# Shaping a nanobody against a Nocardia DUF397 protein

The target is a DUF397 domain-containing protein from Nocardia, possibly just one domain of it.

Target sequence: MRSKWFKSSFSGSEHTCVEVRFAGDLVLVRDSKYLRDASNDPAAQPVIEVAAELWQVFLDLATGVEQGVFDGVPSVEVKGDGRVVLRAEDGTVLAYTSGEWDAFIAGIRSAEFCLVA

Starting nanobody: QVQLQESGGGLVQAGGSLRLSCAASGRTDSIKAMGWFRQAPGKEREFVAAIIIRYGIPKYVDSVKGRFTISRDNSKNTVYLEMNSLKPEDTAVYYCGAAVGYRRGILRESAYDYWGQGTQVTVSS

Co-folded model of the target and the binder:
């Protein structure tokens, strides 16, 4: 299963998006816009890790099929202005614009981020 | 309002097996997780196993991994704790808990809103 970072096909630009990588028993999430700022250290790019067995719980939280906070799953907070903040238990934070998030949601609904059984 | 009823406890020799059941009634559609805790005399209630009802995802304390299995029935109103390779140190009153709110810490007693009365498990050497 995928060893490369990928994004929703609904992300019009090849930049500024939710990026996902399937890495064995983990799924990794990062923000593509981190590296657009040349002052950011690529080795320090924040990554949220989700155990593969919990990935579907996260996808359900993201789409609103499920609500609440789950052990081992980043929280999903939609701000009043439409921005979305993901917060892992270890304190790692990823923030997305409403456009970035909407593209991610469309990708989820098109089954682009499902783990193969 | 949720009501929980445990069953399946008893006396068994070391190395033996028991299957505990916890049947939920009332507003069971609100239950998000169910768990088993146990309390030996003079000790605090400790986590044994839990299951996230919607997804069937189990959690276990390290001391029971490989020996105990938590599962749920098709209705999602009953959970089971299949206990194999029982040891005298597994002797305790086993309590079923139900959490109706999503929160971190389902390994903690405080995450559970409703409790059964408990069922005694006694493992003789």
């Amino acid at each position: 299963m995928r060893s490369k970072w990928f994004k929703s096909s609904f992300s019009g630009s090849e930049h500024t998006c939710v990026e996902v990588r399937f890495a064995g028993d983990l799924v990794l999430v990062r923000d593509s816009k981190y590296l657009r700022d040349a002052s950011n250290d690529p080795a320090a790019q924040p990554v949220i890790e989700v155990a593969a067995e919990l990935w579907q719980v996260f996808l359900d939280l993201a789409t609103g099929v499920e609500q609440g906070v789950f052990d081992g799953v980043p929280s999903v907070e939609v701000k009043g202005d439409g921005r979305v903040v993901l917060r892992a238990e270890d304190g790692t934070v990823l923030a997305y614009t409403s456009g970035e998030w909407d593209a991610f949601i469309a990708g989820i609904r098109s089954a682009e981020f499902c783990l193969v059984a | 309002q949720v009501q929980l009823q445990e069953s399946g406890g008893g006396l068994v020799q070391a190395g033996g097996s028991l299957r505990l059941s916890c049947a939920a009634s009332g507003r069971t559609d609100s239950i998000k997780a169910m768990g088993w805790f146990r309390q030996a005399p003079g000790k605090e209630r400790e986590f044994v196993a839990a299951i996230i009802i919607r997804y069937g995802i189990p959690k276990y304390v390290d001391s029971v991994k490989g020996r105990f299995t938590i599962s749920r029935d098709n209705s999602k109103n009953t959970v089971y704790l299949e206990m194999n390779s029982l040891k005298p140190e597994d002797t305790a009153v086993y309590y079923c808990g139900a959490a109706v709110g999503y929160r971190r810490g389902i390994l903690r007693e405080s995450a559970y809103d409703y409790w059964g009365q408990g069922t005694q498990v006694t493992v003789s050497s």

The site spans helical target residues E53, L54, V57 and D60 and loop residues including V65 to V73 and E89, mixing acidic and hydrophobic side chains. Every structure and binding outcome here is predicted, not measured.

Numbering is sequential along each chain, with no antibody scheme. Each candidate mutates the nanobody and is compared with the working design, the best so far.

## 1. What follows from Y to D at position 55 and Y to F at position 102?

Computed binding drops sharply. In CDR2, Y55 lies against target V57 and D60 and hydrogen-bonds to D60; in CDR3, Y102 rests on target E66 and F70. The candidate cannot be placed reliably. Aspartate might repel D60, but the mutations' effects cannot be separated.

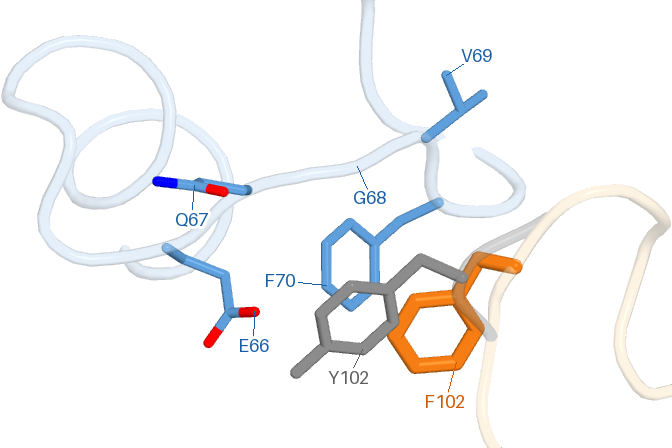
Y to F at position 102, overlaid on the earlier pose near target E66 and F70, with the old side chain gray, the new orange and target residues blue. The close-ups each come from a single predicted structure, whose polar contacts are dashed; the discussion ignores those that don't recur across predictions.

## 2. What does Y to F at position 55 do alone?

Computed binding falls steeply, and the pose becomes uncertain. Phenylalanine keeps the ring but lacks the hydroxyl, suggesting that the hydrogen bond to target D60 matters.

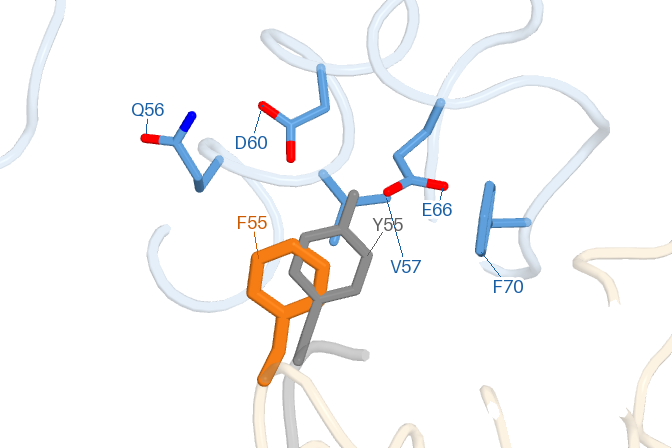
Y to F at position 55, near target V57 and D60.

## 3. How about Y to H at position 55 with Y to E at position 102?

Again computed binding goes far down, with no dependable pose. Histidine may be too short to reach target D60, and glutamate may repel target E66, though neither is tested alone.

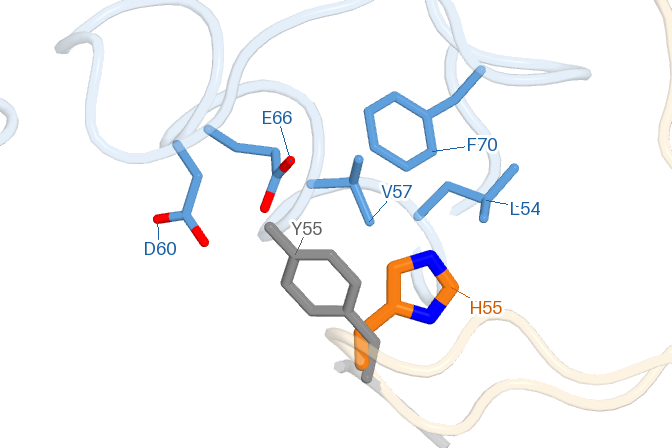
Y to H at position 55, overlaid on the earlier pose near target V57 and D60.

## 4. What happens with Y to L at position 55?

The result is a large fall in computed binding and an unsettled pose. Leucine could suit hydrophobic target V57 but cannot hydrogen-bond to D60, so a greasy side chain seems insufficient.

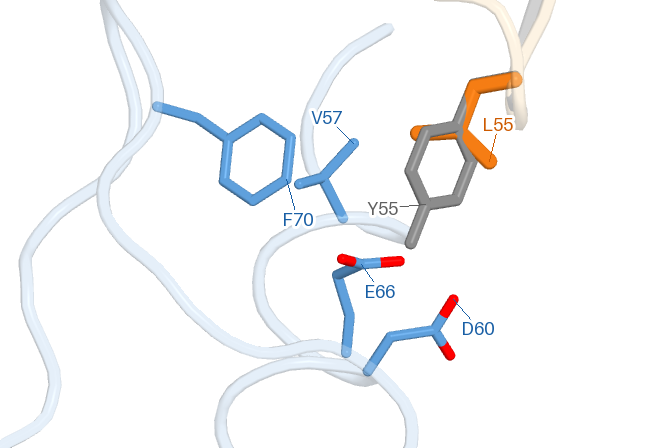
Y to L at position 55, overlaid on the earlier pose near target V57 and D60.

## 5. What comes of Y to R at position 102 and R to G at position 103?

Computed binding goes up, and this becomes the working design. R102 gives up tyrosine's contacts with target E66 and F70. G103 keeps the backbone hydrogen bond to target V69 and adds one to D71, perhaps because glycine lets CDR3 bend closer.

Binder R104 gains a backbone bond to target V69 but loses hydrogen bonds to F70 and V73 and its packing against E89. Binder I57 now touches target E53. Neither mutation can claim the gain alone.

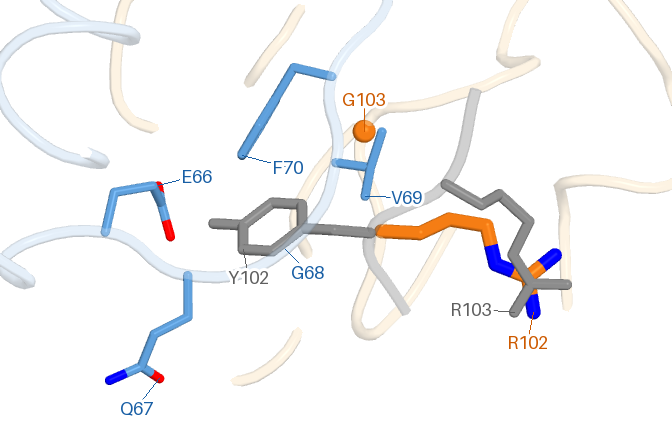
Y to R at position 102 and R to G at position 103, near target V69 and F70.

## 6. How does Y to F at position 55 fare with G to I at position 103?

Computed binding plunges, leaving no trustworthy pose. Phenylalanine cannot make Y55's hydrogen bonds, now to target D60 and E66. Branched isoleucine may also strain the backbone pairing with target V69 and D71, although the phenylalanine was damaging by itself earlier.

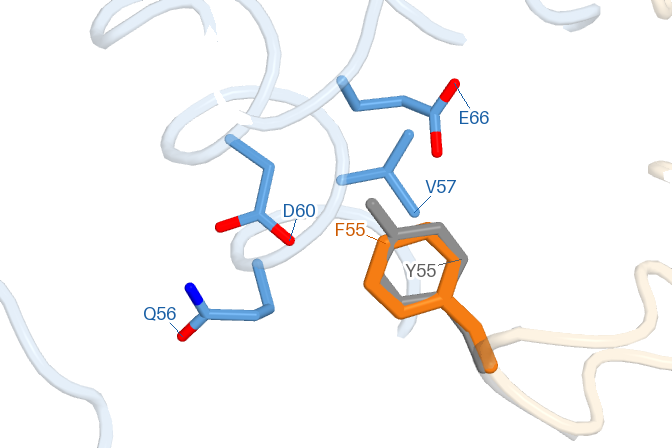
Y to F at position 55, near target D60 and E66.

## 7. What is the effect of A to T at position 33?

Computed binding rises, and the mutation is carried forward. Neither side chain at this CDR1 position holds a contact with the target, but neighboring K32 now leans on target F70. Threonine may act indirectly by nudging the loop.

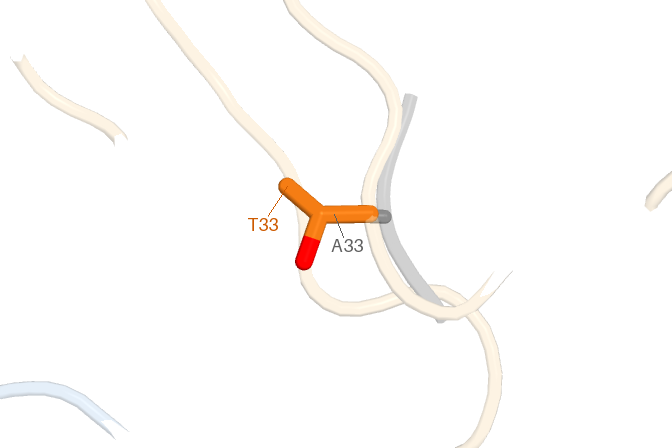
A to T at position 33, with no target residue close enough to draw.

## 8. What about G to K at position 103 and G to M at position 105?

Down goes computed binding, by a wide margin. K103 loses glycine's backbone bond to target D71 and only grazes V69 and D71, while M105 keeps its own bond to D71. Binder K32, Y55 and R104 lose contacts with target F70, E66 and V69, respectively. Added bulk may displace CDR3, but either mutation could be responsible.

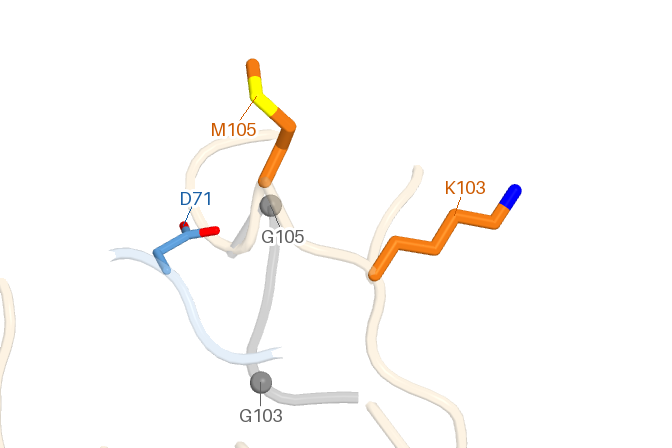
G to K at position 103 and G to M at position 105, near target D71, with the old binder overlaid on the new pose.

## 9. Where do R to K at position 54 and I to S at position 57 lead?

Computed binding goes down. In CDR2, K54 preserves the salt bridge to target E66. S57 trades isoleucine's packing against target E53 and L54 for a hydrogen bond to the E53 backbone, and binder Y55 picks up target Q56. Lost hydrophobic contact is a plausible cause, though lysine may contribute.

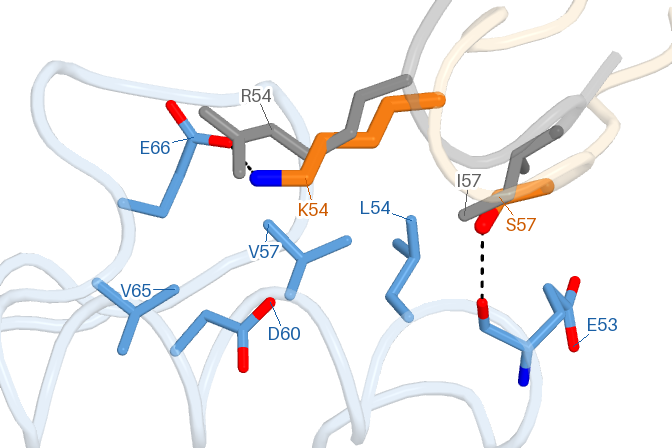
R to K at position 54 and I to S at position 57, near target E53, L54 and E66.

## 10. What results from G to N at position 105 and L to F at position 107?

Computed binding sinks heavily, and no reliable pose emerges. In the working design, G105 hydrogen-bonds through its backbone to target D71, which L107 merely brushes. Either larger side chain might crowd this part of CDR3.

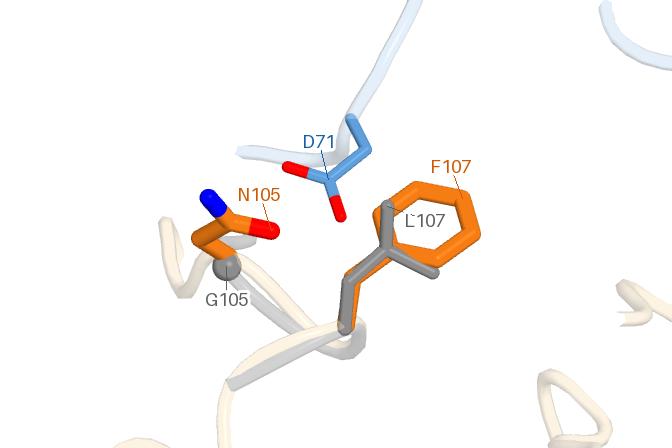
G to N at position 105 and L to F at position 107, overlaid on the earlier pose near target D71.

## 11. What does M to V at position 34 bring?

Computed binding holds about level, so the working design stays. Neither residue at this CDR1 position engages the target. Binder K32 slips off target F70 at no evident cost, so that contact alone probably does not explain the gain from T33.

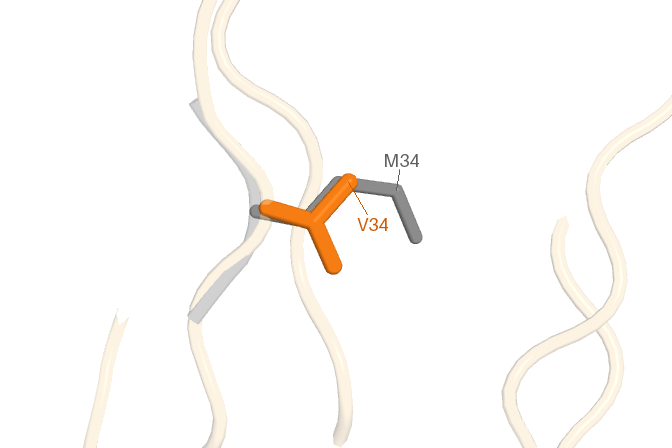
M to V at position 34, with no target residue close enough to draw.

## 12. What follows from I to T at position 106 and L to D at position 107?

Computed binding climbs, and both CDR3 mutations are kept. T106 retains the backbone bond to target D71 and adds a side-chain hydrogen bond, a natural fit between hydroxyl and carboxylate. D107 loses leucine's faint touch on D71.

Binder K59 forms a salt bridge with target D71, R104 regains its bond to the target F70 backbone, and K32 swaps F70 for the target Q67 backbone. The richer network around D71 may explain the gain, which belongs to the pair.

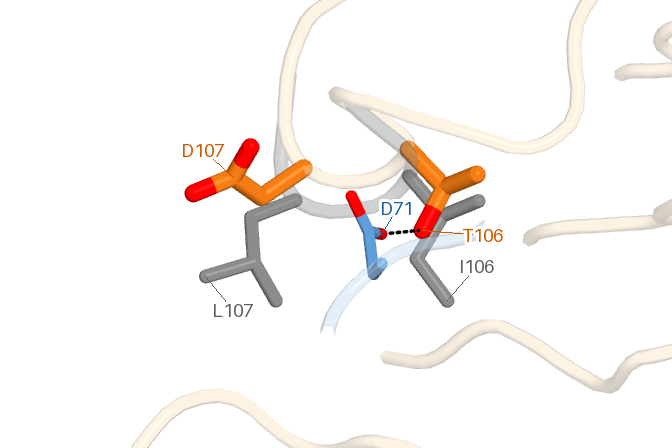
I to T at position 106 and L to D at position 107, near target D71.

## 13. What happens with P to T at position 58?

A steep decline in computed binding follows. Neither residue makes lasting target contact, yet the adjacent K59 loses its salt bridge to target D71. Proline's rigid ring may hold CDR2 in shape.

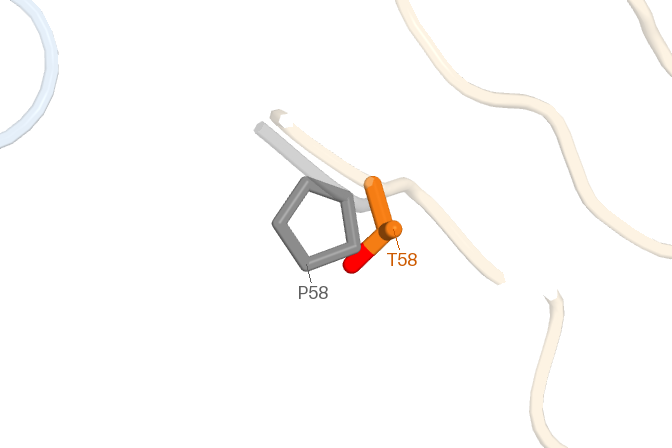
P to T at position 58, with no target residue close enough to draw.

## 14. What does G to R at position 103 do alone?

Computed binding goes down. Glycine's backbone bonds to target V69 and D71 give way to glancing contact with V69 and F70, and binder K32 lets go of target Q67. This suggests that glycine contributed to the gain in candidate 5.

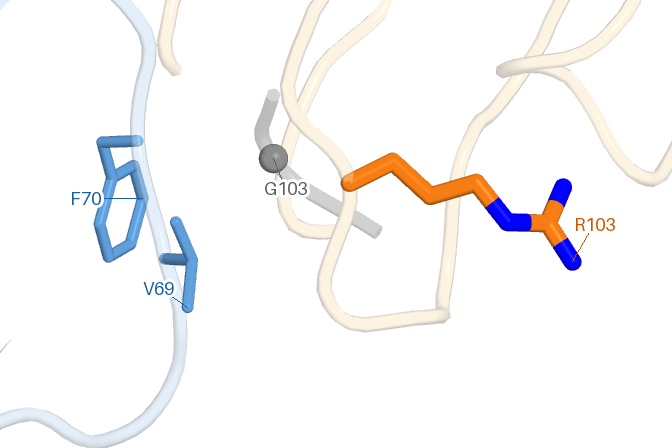
G to R at position 103, near target V69 and F70.

## 15. And P to T at position 58 together with G to R at position 103?

Computed binding drops a long way, in keeping with each mutation's separate effect. T58 stays clear of the target, R103 only skims target V69 and D71, and binder R104 no longer lies against target F70 and D71.

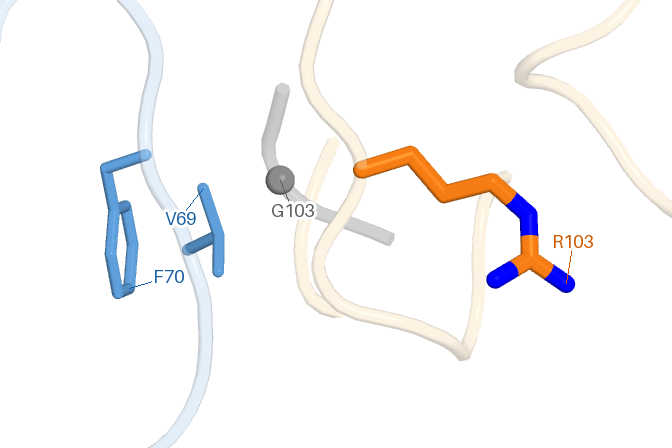
G to R at position 103, beside target V69 and F70.

## 16. How does I to L at position 53 fare with G to R at position 103?

The fall in computed binding is large. R103 again loses the backbone bonds to target V69 and D71. The drop exceeds that for arginine alone, implicating L53 in CDR2, but contacts do not explain it: neither isoleucine nor leucine there steadily touches the target.

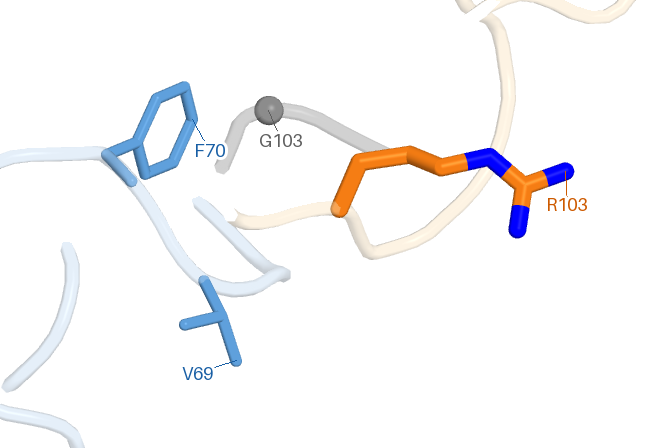
G to R at position 103, with target V69 and F70.

## 17. What is the effect of R to V at position 54?

Computed binding declines. Short, uncharged valine loses arginine's salt bridge to target E66 and its hydrogen bond to the V65 backbone, which probably accounts for the result. Binder K32 returns to target F70 without making up the loss.

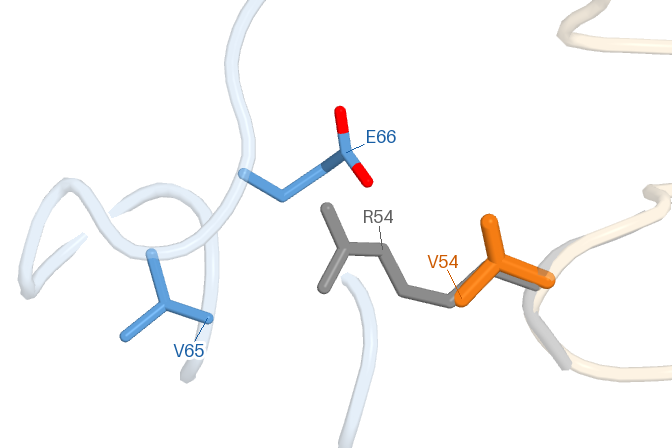
R to V at position 54, near target V65 and E66.

## 18. What comes of R to H at position 54 and Y to V at position 55?

Computed binding tumbles, and the candidate cannot be positioned with confidence. Histidine is shorter than arginine and mostly neutral, so probably a poorer partner for target V65 and E66, while valine cannot hydrogen-bond to target D60. Their separate shares are unknown.

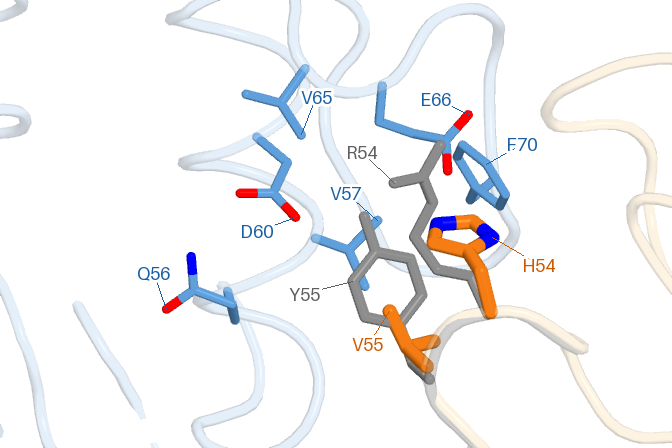
R to H at position 54 and Y to V at position 55, overlaid on the earlier pose near target D60 and E66.

## The best design and what the target wants

Candidate 12 is the best overall, carrying T33, R102, G103, T106 and D107. Its computed binding is far above the starting nanobody's, with moderate confidence in the predicted interface.

Final nanobody: QVQLQESGGGLVQAGGSLRLSCAASGRTDSIKTMGWFRQAPGKEREFVAAIIIRYGIPKYVDSVKGRFTISRDNSKNTVYLEMNSLKPEDTAVYYCGAAVGRGRGTDRESAYDYWGQGTQVTVSS

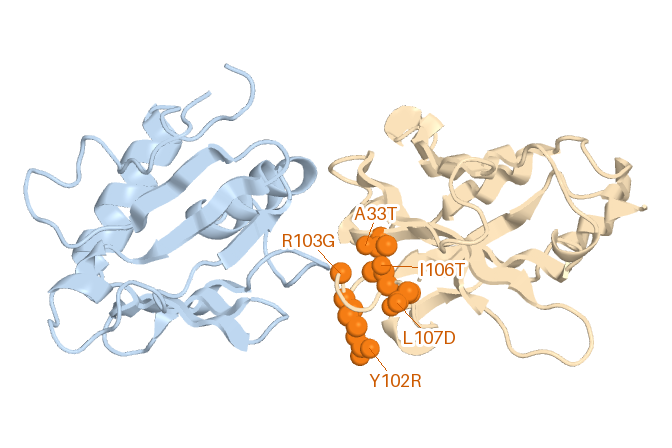
The whole final complex, target pale blue and binder pale orange, with side chains that differ from the start as orange spheres.

In CDR2, the predictions favor Y55, offering a ring to target V57 and a hydroxyl to D60; every candidate replacing it fares far worse. They also favor positively charged R54 for target E66 and, less certainly, hydrophobic I57 for target L54.

In CDR3, they favor glycine at 103 for backbone pairing with target V69 and D71. G105 and the hydroxyl-bearing T106, which arrives with D107, also engage D71, though neither is tested alone. Binder R104 bridges to target E89, K59 to D71 and K32 to E66, while I52 covers target F70; these positions are never mutated, so their preferences are untested.

The predictions argue against bulk at 103 and possibly 105, and against losing the charge at 54. They also favor keeping P58, T33 and probably I53, which seem to support the loops without touching the target.